Side-chain replacements in an antibody Fv against a DUF2188 protein

The target is a DUF2188 domain-containing protein from Mycoplasmatota: MAEKEKVLEVKDKEAKELAAVWHVSQHPDGWKVIRQGGVKAIKTFDTQKEAIEYAKQLAKNNEGRYLIHSQKGKIRAGQSFKDK

The starting binder is an antibody Fv: VH: EVQLVQSGAEVKKPGSSVKVSCKASGGTFRDFRYSWVRQAPGQGLEWMGAIALLIDELNYAQKFQGRVTITADESTSTAYMELSSLRSEDTAVYYCAREAILKDDPAYWGQGTLVTVSS VL: NFMLTQPHSVSESPGKTVTISCTRSSGRIENYVVQWYQQRPGSAPTTVIYEDSNRSSGVPDRFSGSIDSSSNSASLTISGLKTEDEADYYCQSYDSPSYARIFGGGTKLTVL

Predicted starting complex, target first:
């Protein structure tokens, strides 16, 4: 009984694991890619096109998705590679 | 300057297919999303699907999944929409629309293509 | 999927102000871009507002777009109404689960 409570507490913390979703958004010095659920950008780029290509490859390689944000931070595009 | 020129009006029989073209000028073709939107007589706008080569986008509205095929020919800067197994309720004006992927710009619309499905 | 709900019609006198609402049924309106299109009879649509509040080139500043997070809605406001503003107006937003661009049902604006 006490063992199940410890297992539940561990599973609750593990439920916060990162999703296979990447976000392309503006950064003070350019553009960033950040994984959904992460706290820091994985990488920054001078151009949006470079950031899109990087996020696209991450999503493809992991059968995940990526989302593109406008300069106002709103989602305006994306693609999933889960059914590919 | 942006121009989207669509193919001419078509009259089709039920059960056949139609393929509408949308030739784009201005800018780098692969850097844009091309959406297909239809409008039946007296009705609203209905999104059918879109293609965007830069981002590997090819998406269809669920209603048209299995009947619609959207393609693009980068060498001629032309997007295509093919709708199969036509029915009378597919009578509509079919529009292409282009929007930038890399910047916040308005969408631009083609002139529309009337497709009439009648026996 | 989500729906965008617009009133079927609105009317107002020349010189007055009208607001056309666009309410999102699920997901947060403020997380996705909103576009507004104008369609005059017999014509293709044209974009009047993109990215919530940006006016297309040539669109007068009496057209404005806004977002209200508390009602989960977007609005198109047209002040100083003119008879040439009489048209159908459609909102559109993005659906990240399906990657679809969903249109509202459209609003017929009559300028009396």
């Amino acid at each position: 009984m006490a063992e199940k409570e410890k297992v539940l507490e561990v599973k609750d913390k593990e439920a916060k694991e990162l999703a296979a979703v990447w976000h392309v958004s503006q950064h003070p010095d350019g553009w960033k890619v950040i994984r959904q659920g992460g706290v820091k950008a994985i990488k920054t780029f001078d151009t949006q096109k470079e950031a899109i290509e990087y996020a696209k490859q991450l999503a493809k390689n992991n059968e995940g998705r990526y989302l593109i944000h406008s300069q106002k931070g709103k989602i305006r595009a994306g693609q999933s590679f889960k059914d590919k | 300057e942006v121009q989207l020129v669509q193919s001419g009006a078509e009259v089709k029989k039920p059960g056949s297919s139609v393929k509408v073209s949308c030739k784009a000028s201005g800018g780098t073709f692969r850097d844009f999303r091309y959406s297909w939107v239809r409008q039946a007589p007296g009705q609203g706008l209905e999104w059918m699907g879109a293609i965007a080569l830069l981002i590997d986008e090819l998406n269809y509205a669920q209603k048209f999944q299995g009947r619609v095929t959207i393609t693009a020919d980068e060498s001629t800067s032309t997007a295509y929409m093919e709708l199969s197994s036509l029915r009378s309720e597919d009578t509509a004006v079919y529009y292409c629309a282009r929007e930038a992927i890399l910047k916040d710009d308005p969408a631009y619309w083609g002139q529309g293509t009337l497709v009439t499905v009648s026996s | 999927n989500f729906m965008l709900t617009q009133p079927h019609s609105v009317s107002e006198s020349p010189g007055k102000t009208v607001t056309i609402s666009c309410t999102r049924s699920s997901g947060r309106i403020e997380n996705y871009v909103v576009q507004w299109y104008q369609q005059r009879p017999g014509s293709a649509p044209t974009t009047v507002i993109y990215e919530d509040s940006n006016r297309s080139s040539g669109v007068p500043d009496r057209f404005s777009g806004s977002i209200d997070s508390s009602s989960n809605s977007a609005s198109l406001t047209i002040s100083g109404l003119k008879t040439e503003d009489e048209a159908d107006y459609y909102c559109q937003s993005y659906d990240s689960p399906s990657y679809a661009r969903i249109f509202g049902g459209g609003t017929k604006l009559t300028v009396l």

The site is rich in positive charge. It takes in a helical face of the target (Q48, K49, I52, E53, K56, K60) and a stretch of strands and loops from R65 to F81, where basic R65, K72, K74 and R76 lie among nonpolar L67, I68 and I75.

Binder residues are marked HC (heavy chain) or LC (light chain) and numbered sequentially along each chain; unmarked residues belong to the target. Nothing here is measured in a lab: structures and outcomes alike are computed. Each variant is made from, and compared with, the best design so far, called the incumbent.

1. Q: What does LC D52F, in CDR-L2, do to the starting design?

A: It brings a large predicted loss, and the start remains the incumbent. The aspartate lies against K74 and forms a salt bridge with it. Phenylalanine is bulky and cannot pair with that charge, which is a plausible cause. The variant cannot be placed reliably on the target, however, so its own contacts are unknown.

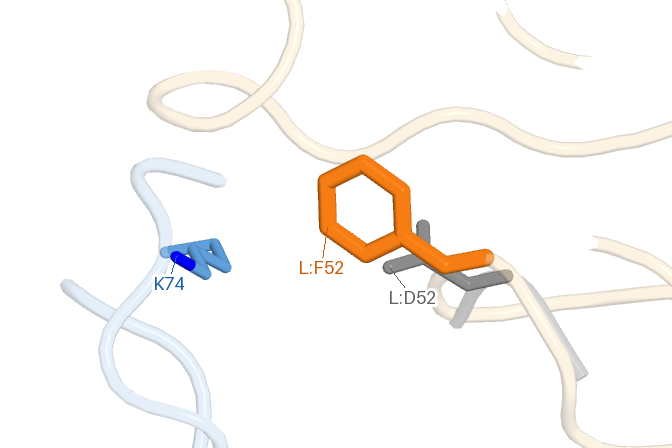
LC D52F beside target K74, with the old side chain in gray, the new one in orange and the target in blue. These views use one predicted model apiece and draw its polar contacts as dashes; only those that persist from model to model count as bonds in the text.

2. Q: LC Y99F removes a hydroxyl from CDR-L3. How does it fare?

A: It outperforms the incumbent in silico and takes its place. Tyrosine hydrogen-bonds to R65 and rests on G78, Q79 and S80. Phenylalanine gives up the bond, keeps that packing and also presses against R65 and L67. The added nonpolar contact may be what helps in this setting.

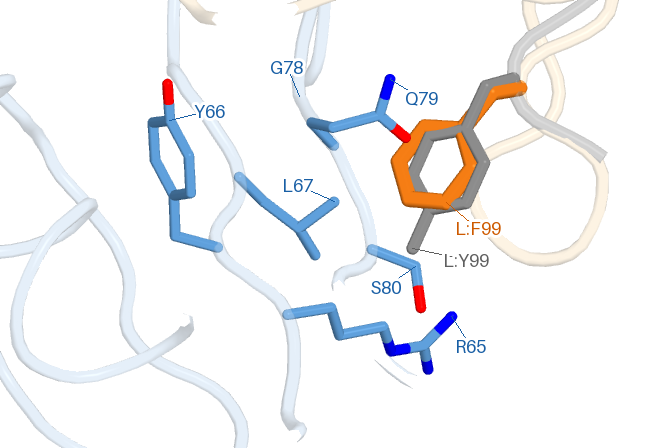
LC Y99F with target R65, L67, G78, Q79 and S80.

3. Q: What follows when HC L102Y puts a ring into CDR-H3?

A: The replacement is predicted to diminish binding and is dropped. Leucine fits against Q48 and K49 on the helix, whereas tyrosine keeps only K49. The backbone hydrogen bond between HC K103 and R76 also disappears, as does the packing of HC D104 with Q71 and LC F99 with L67. The larger ring probably fits poorly and unsettles other contacts.

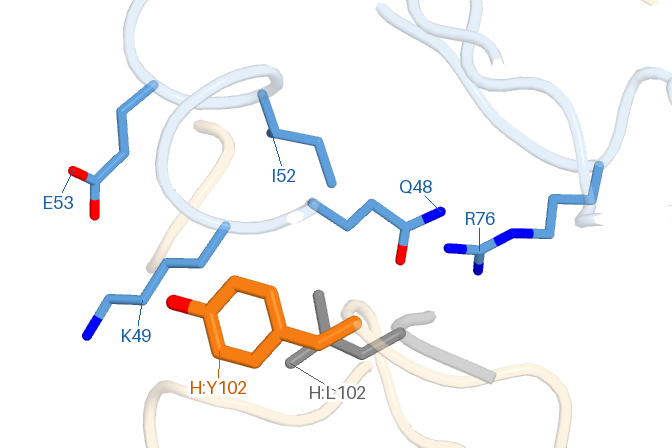
HC L102Y with target Q48, K49, I52, E53 and R76.

4. Q: And next door in CDR-H3, what of HC I101L?

A: Predicted binding is about the same, so isoleucine stays. Both isomers have a backbone hydrogen bond with R76, and leucine adds one with Q48. An extra bond in a model need not mean a better design.

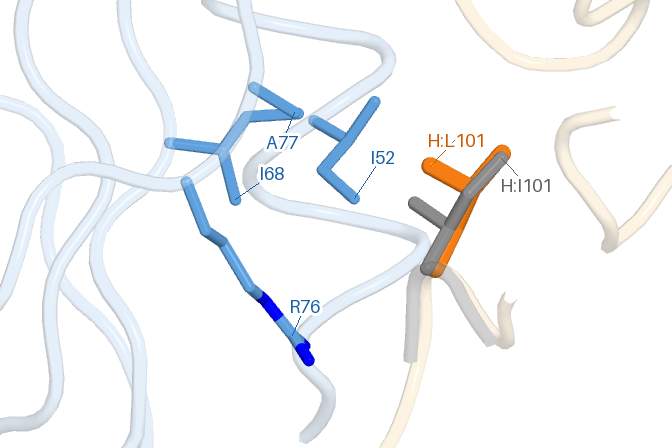
HC I101L with target I52, I68, R76 and A77.

5. Q: HC E57A trims an acidic side chain in CDR-H2 to a methyl group. What is the effect?

A: The result is a predicted gain, and this variant becomes the incumbent. Glutamate only grazes Q79, while alanine settles against it. Neighboring HC D56 gains packing with K60 but loses its backbone hydrogen bond with Q79. The contact of HC D104 with Q71 and the backbone bond between LC S96 and R65 also go. The glutamate has no salt bridge, so a small residue may let the loop sit more snugly at little cost.

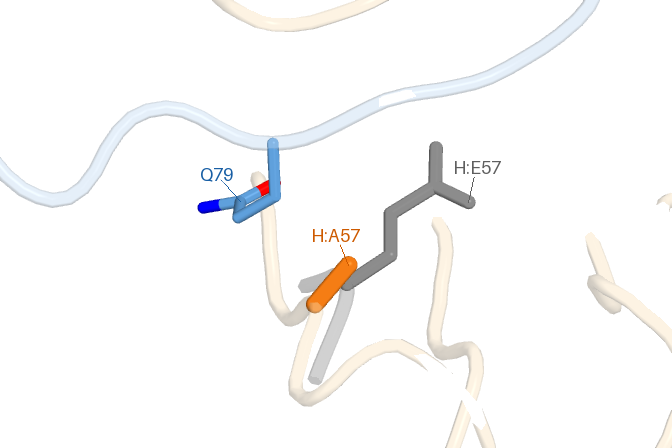
HC E57A beside target Q79.

6. Q: How does LC E30I, which removes an acid from CDR-L1, compare?

A: It ties with the incumbent in silico and is not kept. Glutamate has a backbone hydrogen bond with K74, and isoleucine merely brushes that lysine. The bond appears dispensable.

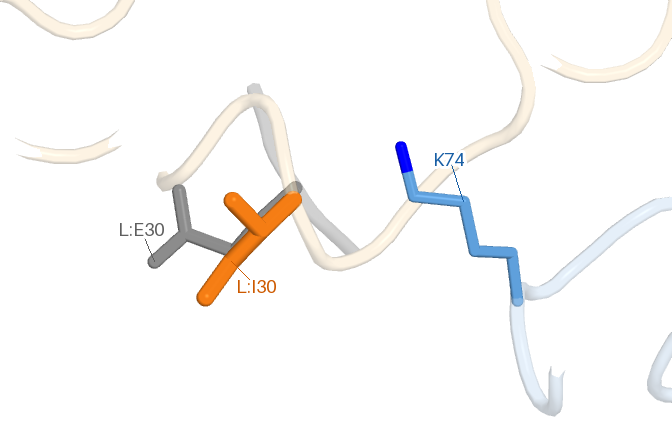
LC E30I beside target K74.

7. Q: What happens if LC F99Y now returns the hydroxyl to CDR-L3?

A: There is no clear predicted change, and phenylalanine stays. In this incumbent it touches L67, A77 and G78. Tyrosine instead lies along R65, G78, Q79 and S80 and hydrogen-bonds to R65, while LC S96 regains its backbone bond with R65. The advantage of phenylalanine in variant 2 thus seems to depend on the rest of the binder, which now carries HC A57.

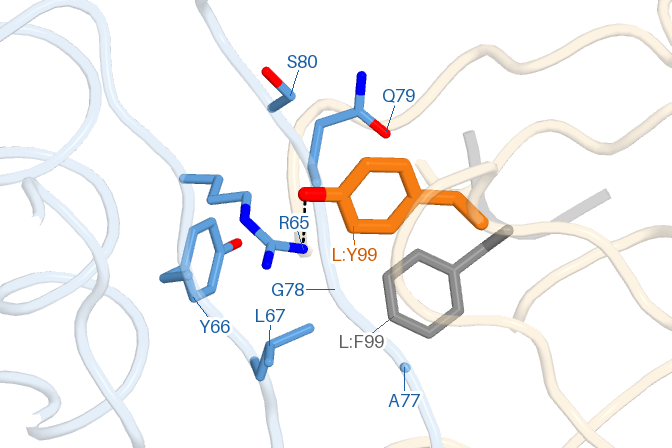
LC F99Y with target R65, L67 and A77 through S80.

8. Q: What comes of pairing HC I55L in CDR-H2 with LC P97S in CDR-L3?

A: Together they are predicted to boost binding, and both enter the incumbent. HC L55 keeps the backbone hydrogen bond with Y66 and adds packing against Y66 and I68. LC S97, like the proline, scarcely reaches R65. Elsewhere, HC D104 gains contact with S70 and a hydrogen bond to the Q71 backbone, LC S96 recovers its backbone bond with R65, and LC F99 leaves L67. Leucine may suit the nonpolar patch better, and serine may relax its loop, but neither can be credited alone.

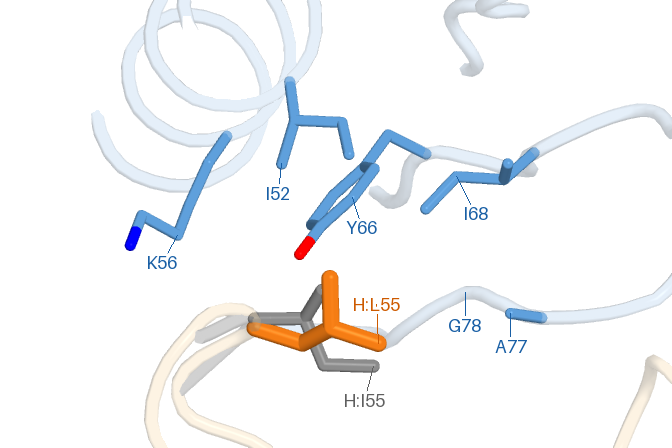
HC I55L with target I52, K56, Y66 and I68.

9. Q: LC Y32D trades a ring for an acid in CDR-L1. Where does that leave the design?

A: It comes out level in silico, and the incumbent stands. Tyrosine's packing against I75 gives way to a backbone hydrogen bond with K74. LC E51 gains a salt bridge with R76, and LC D52 and LC S96 gain packing, but HC L54 loses contact with K49, and HC D104 with S70 and Q71. These shifts may cancel.

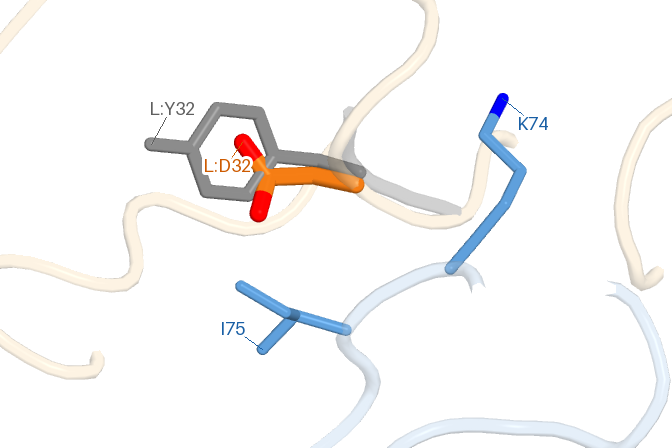
LC Y32D with target K74 and I75.

10. Q: What about adding an acid to CDR-L2 with LC S53E?

A: Modelled binding hardly moves, so serine is retained. Its hydrogen bond with K72 becomes a salt bridge with added packing. LC E51 also pairs with R76, while HC D104 slips off S70. A charge pair with a loop lysine may repay little more than the cost of shedding water.

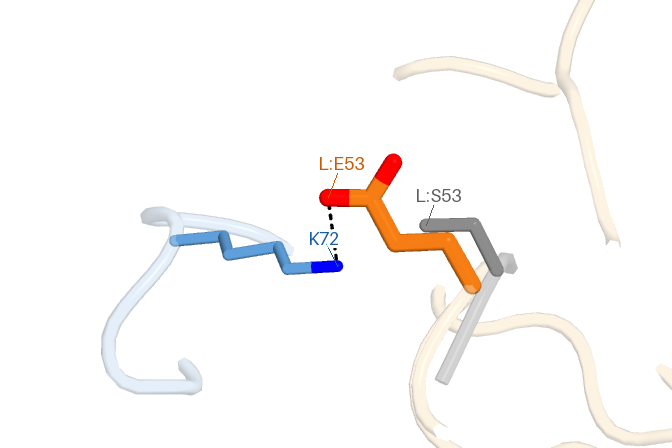
LC S53E beside target K72.

11. Q: How does the design respond to LC Y94L in CDR-L3?

A: It shows neither a predicted gain nor a loss, and tyrosine stays. The ring spans I75, R76 and A77, and the residue hydrogen-bonds to the G78 backbone; leucine reaches only R76. Backbone bonds between HC K103 and R76 and between LC E30 and K74 also vanish. New contacts of HC L102 with Q48, LC D52 with K74 and LC F99 with L67 may compensate.

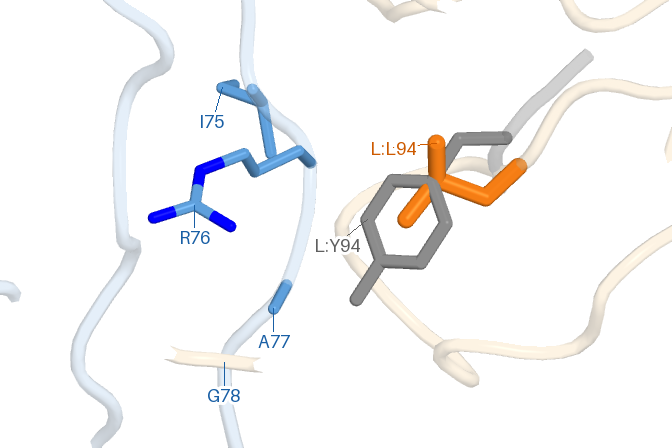
LC Y94L with target I75, R76, A77 and G78.

12. Q: And a polar residue at the same position, LC Y94Q?

A: This variant also matches the incumbent in silico and is set aside. Glutamine exchanges the tyrosine's contacts for hydrogen bonds to the backbone of I75 and R76. Polar contacts appear elsewhere, including a salt bridge from LC E51 to R76, while HC L54 parts from K49 and HC D104 from S70 and Q71. This strand seems to accept hydrogen bonding in place of packing.

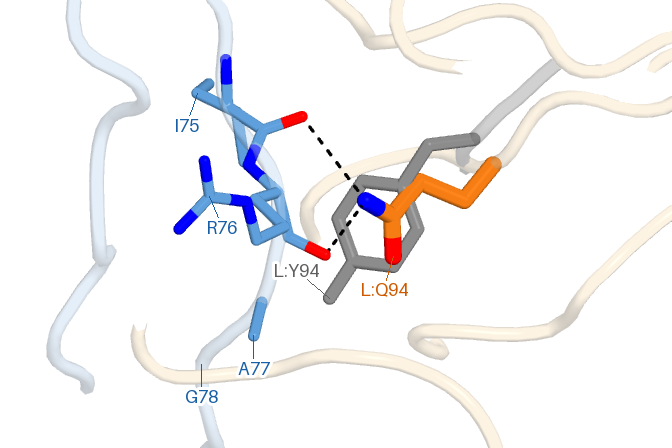
LC Y94Q with target I75, R76, A77 and G78.

13. Q: HC D56E lengthens an acid in CDR-H2 by one carbon. What results?

A: Expected binding is essentially unchanged, and aspartate remains. Both acids lie against K56 and K60 and form salt bridges with them, though glutamate loses touch with F81. LC E51 engages K72 further, and HC K103 loses its backbone bond with R76. The flexible lysines can probably accommodate either length.

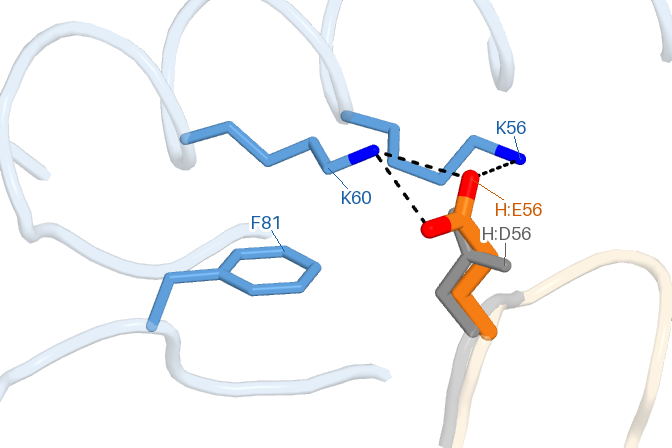
HC D56E with target K56, K60 and F81.

14. Q: What does a proline do in CDR-L3, as LC S96P?

A: It is neutral in silico and is not carried forward. The backbone hydrogen bond with R65 persists with either residue, suggesting that the serine hydroxyl contributes little.

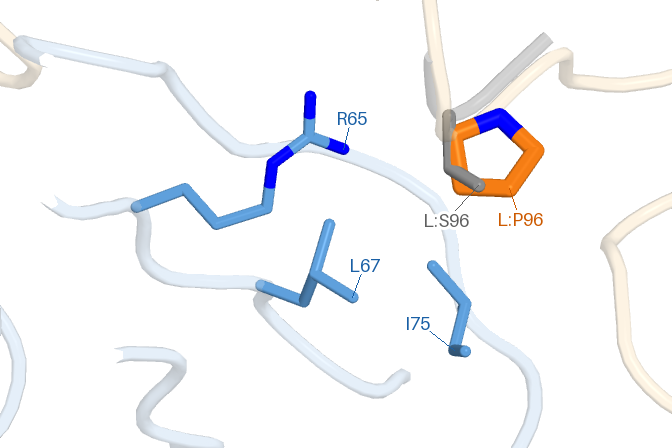
LC S96P with target R65, L67 and I75.

15. Q: LC E51L makes a CDR-L2 acid nonpolar. How does that turn out?

A: Predicted binding holds steady, and glutamate is kept. Leucine loses the hydrogen bond to S70, retains the backbone bond with K72 and nestles against Q71 and K72. Unlike neighboring LC D52, this acid has no salt bridge in the incumbent, which may explain the tolerance.

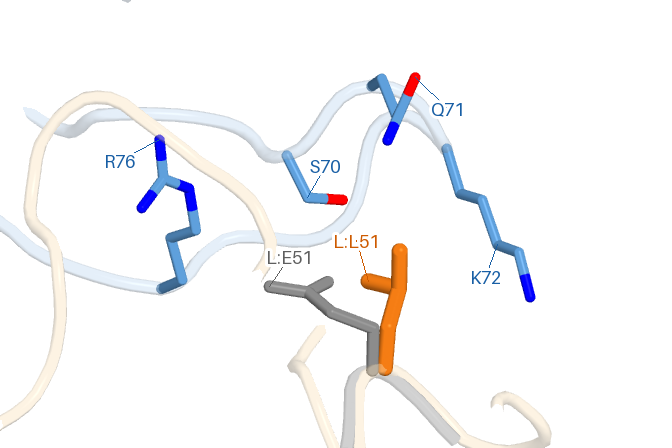
LC E51L with target S70, Q71, K72 and R76.

16. Q: What does a flexible, nonpolar side chain do in CDR-L3, as LC Y94M?

A: The computed outcome is a draw, leaving tyrosine in place. Methionine covers I75 and R76 but lacks the A77 contact and the bond to G78. LC S96 and LC F99 now reach L67, and a backbone bond with K74 passes from LC E30 to LC Y32. Taken with leucine and glutamine, this suggests that the ring is not required.

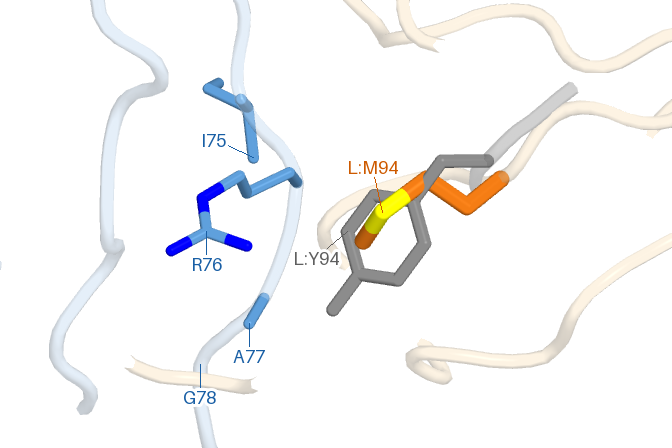
LC Y94M with target I75, R76, A77 and G78.

17. Q: How does LC S97I, a branched replacement in CDR-L3, perform?

A: It is on a par with the incumbent in silico, so serine stays. Where serine only skims R65, isoleucine has a backbone hydrogen bond with it, and LC S96 gains contact with L67. The contacts do not explain why these additions bring no advantage.

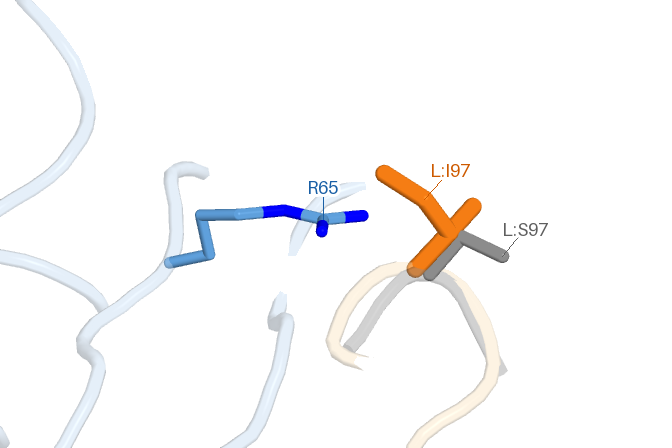
LC S97I beside target R65.

The best design overall is variant 8, which carries HC I55L, HC E57A, LC P97S and LC Y99F and outperforms the start in silico by a wide margin. Its interface is modelled with confidence, and its sequence is: VH: EVQLVQSGAEVKKPGSSVKVSCKASGGTFRDFRYSWVRQAPGQGLEWMGAIALLLDALNYAQKFQGRVTITADESTSTAYMELSSLRSEDTAVYYCAREAILKDDPAYWGQGTLVTVSS VL: NFMLTQPHSVSESPGKTVTISCTRSSGRIENYVVQWYQQRPGSAPTTVIYEDSNRSSGVPDRFSGSIDSSSNSASLTISGLKTEDEADYYCQSYDSSSFARIFGGGTKLTVL

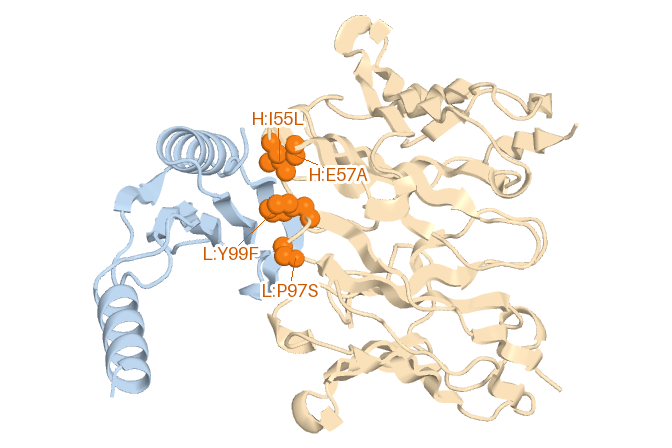
The whole final complex, with the target in pale blue, the binder in pale orange and the side chains that differ from the start as orange spheres.

What, then, does this target want from a binder? The predictions favor acids that meet its basic residues directly: LC D52 with K74, HC D56 with K56 and K60, HC D31 with K49, and HC D104 with R76. LC D52 has the strongest support, glutamate serves equally at HC 56, and the other two are untested. The modelled interface also rests on backbone pairing of LC N31 and LC V33 with I75, and on backbone hydrogen bonds between CDR-H3 and R76.

Around these, the predictions favor leucine at HC 102 against the helix and a small alanine at HC 57 against Q79. They favor leucine at HC 55 against Y66 and I68, tested only together with serine at LC 97. LC 99 suits an aromatic ring, with phenylalanine matching or beating tyrosine according to context, while LC 94 accepts aromatic, aliphatic or polar side chains.

They argue against a bulky ring in place of LC D52 or HC L102. Nor do they reward acidity for its own sake: although the site is basic, an added acid at LC 32 or LC 53 leaves predicted binding where it is.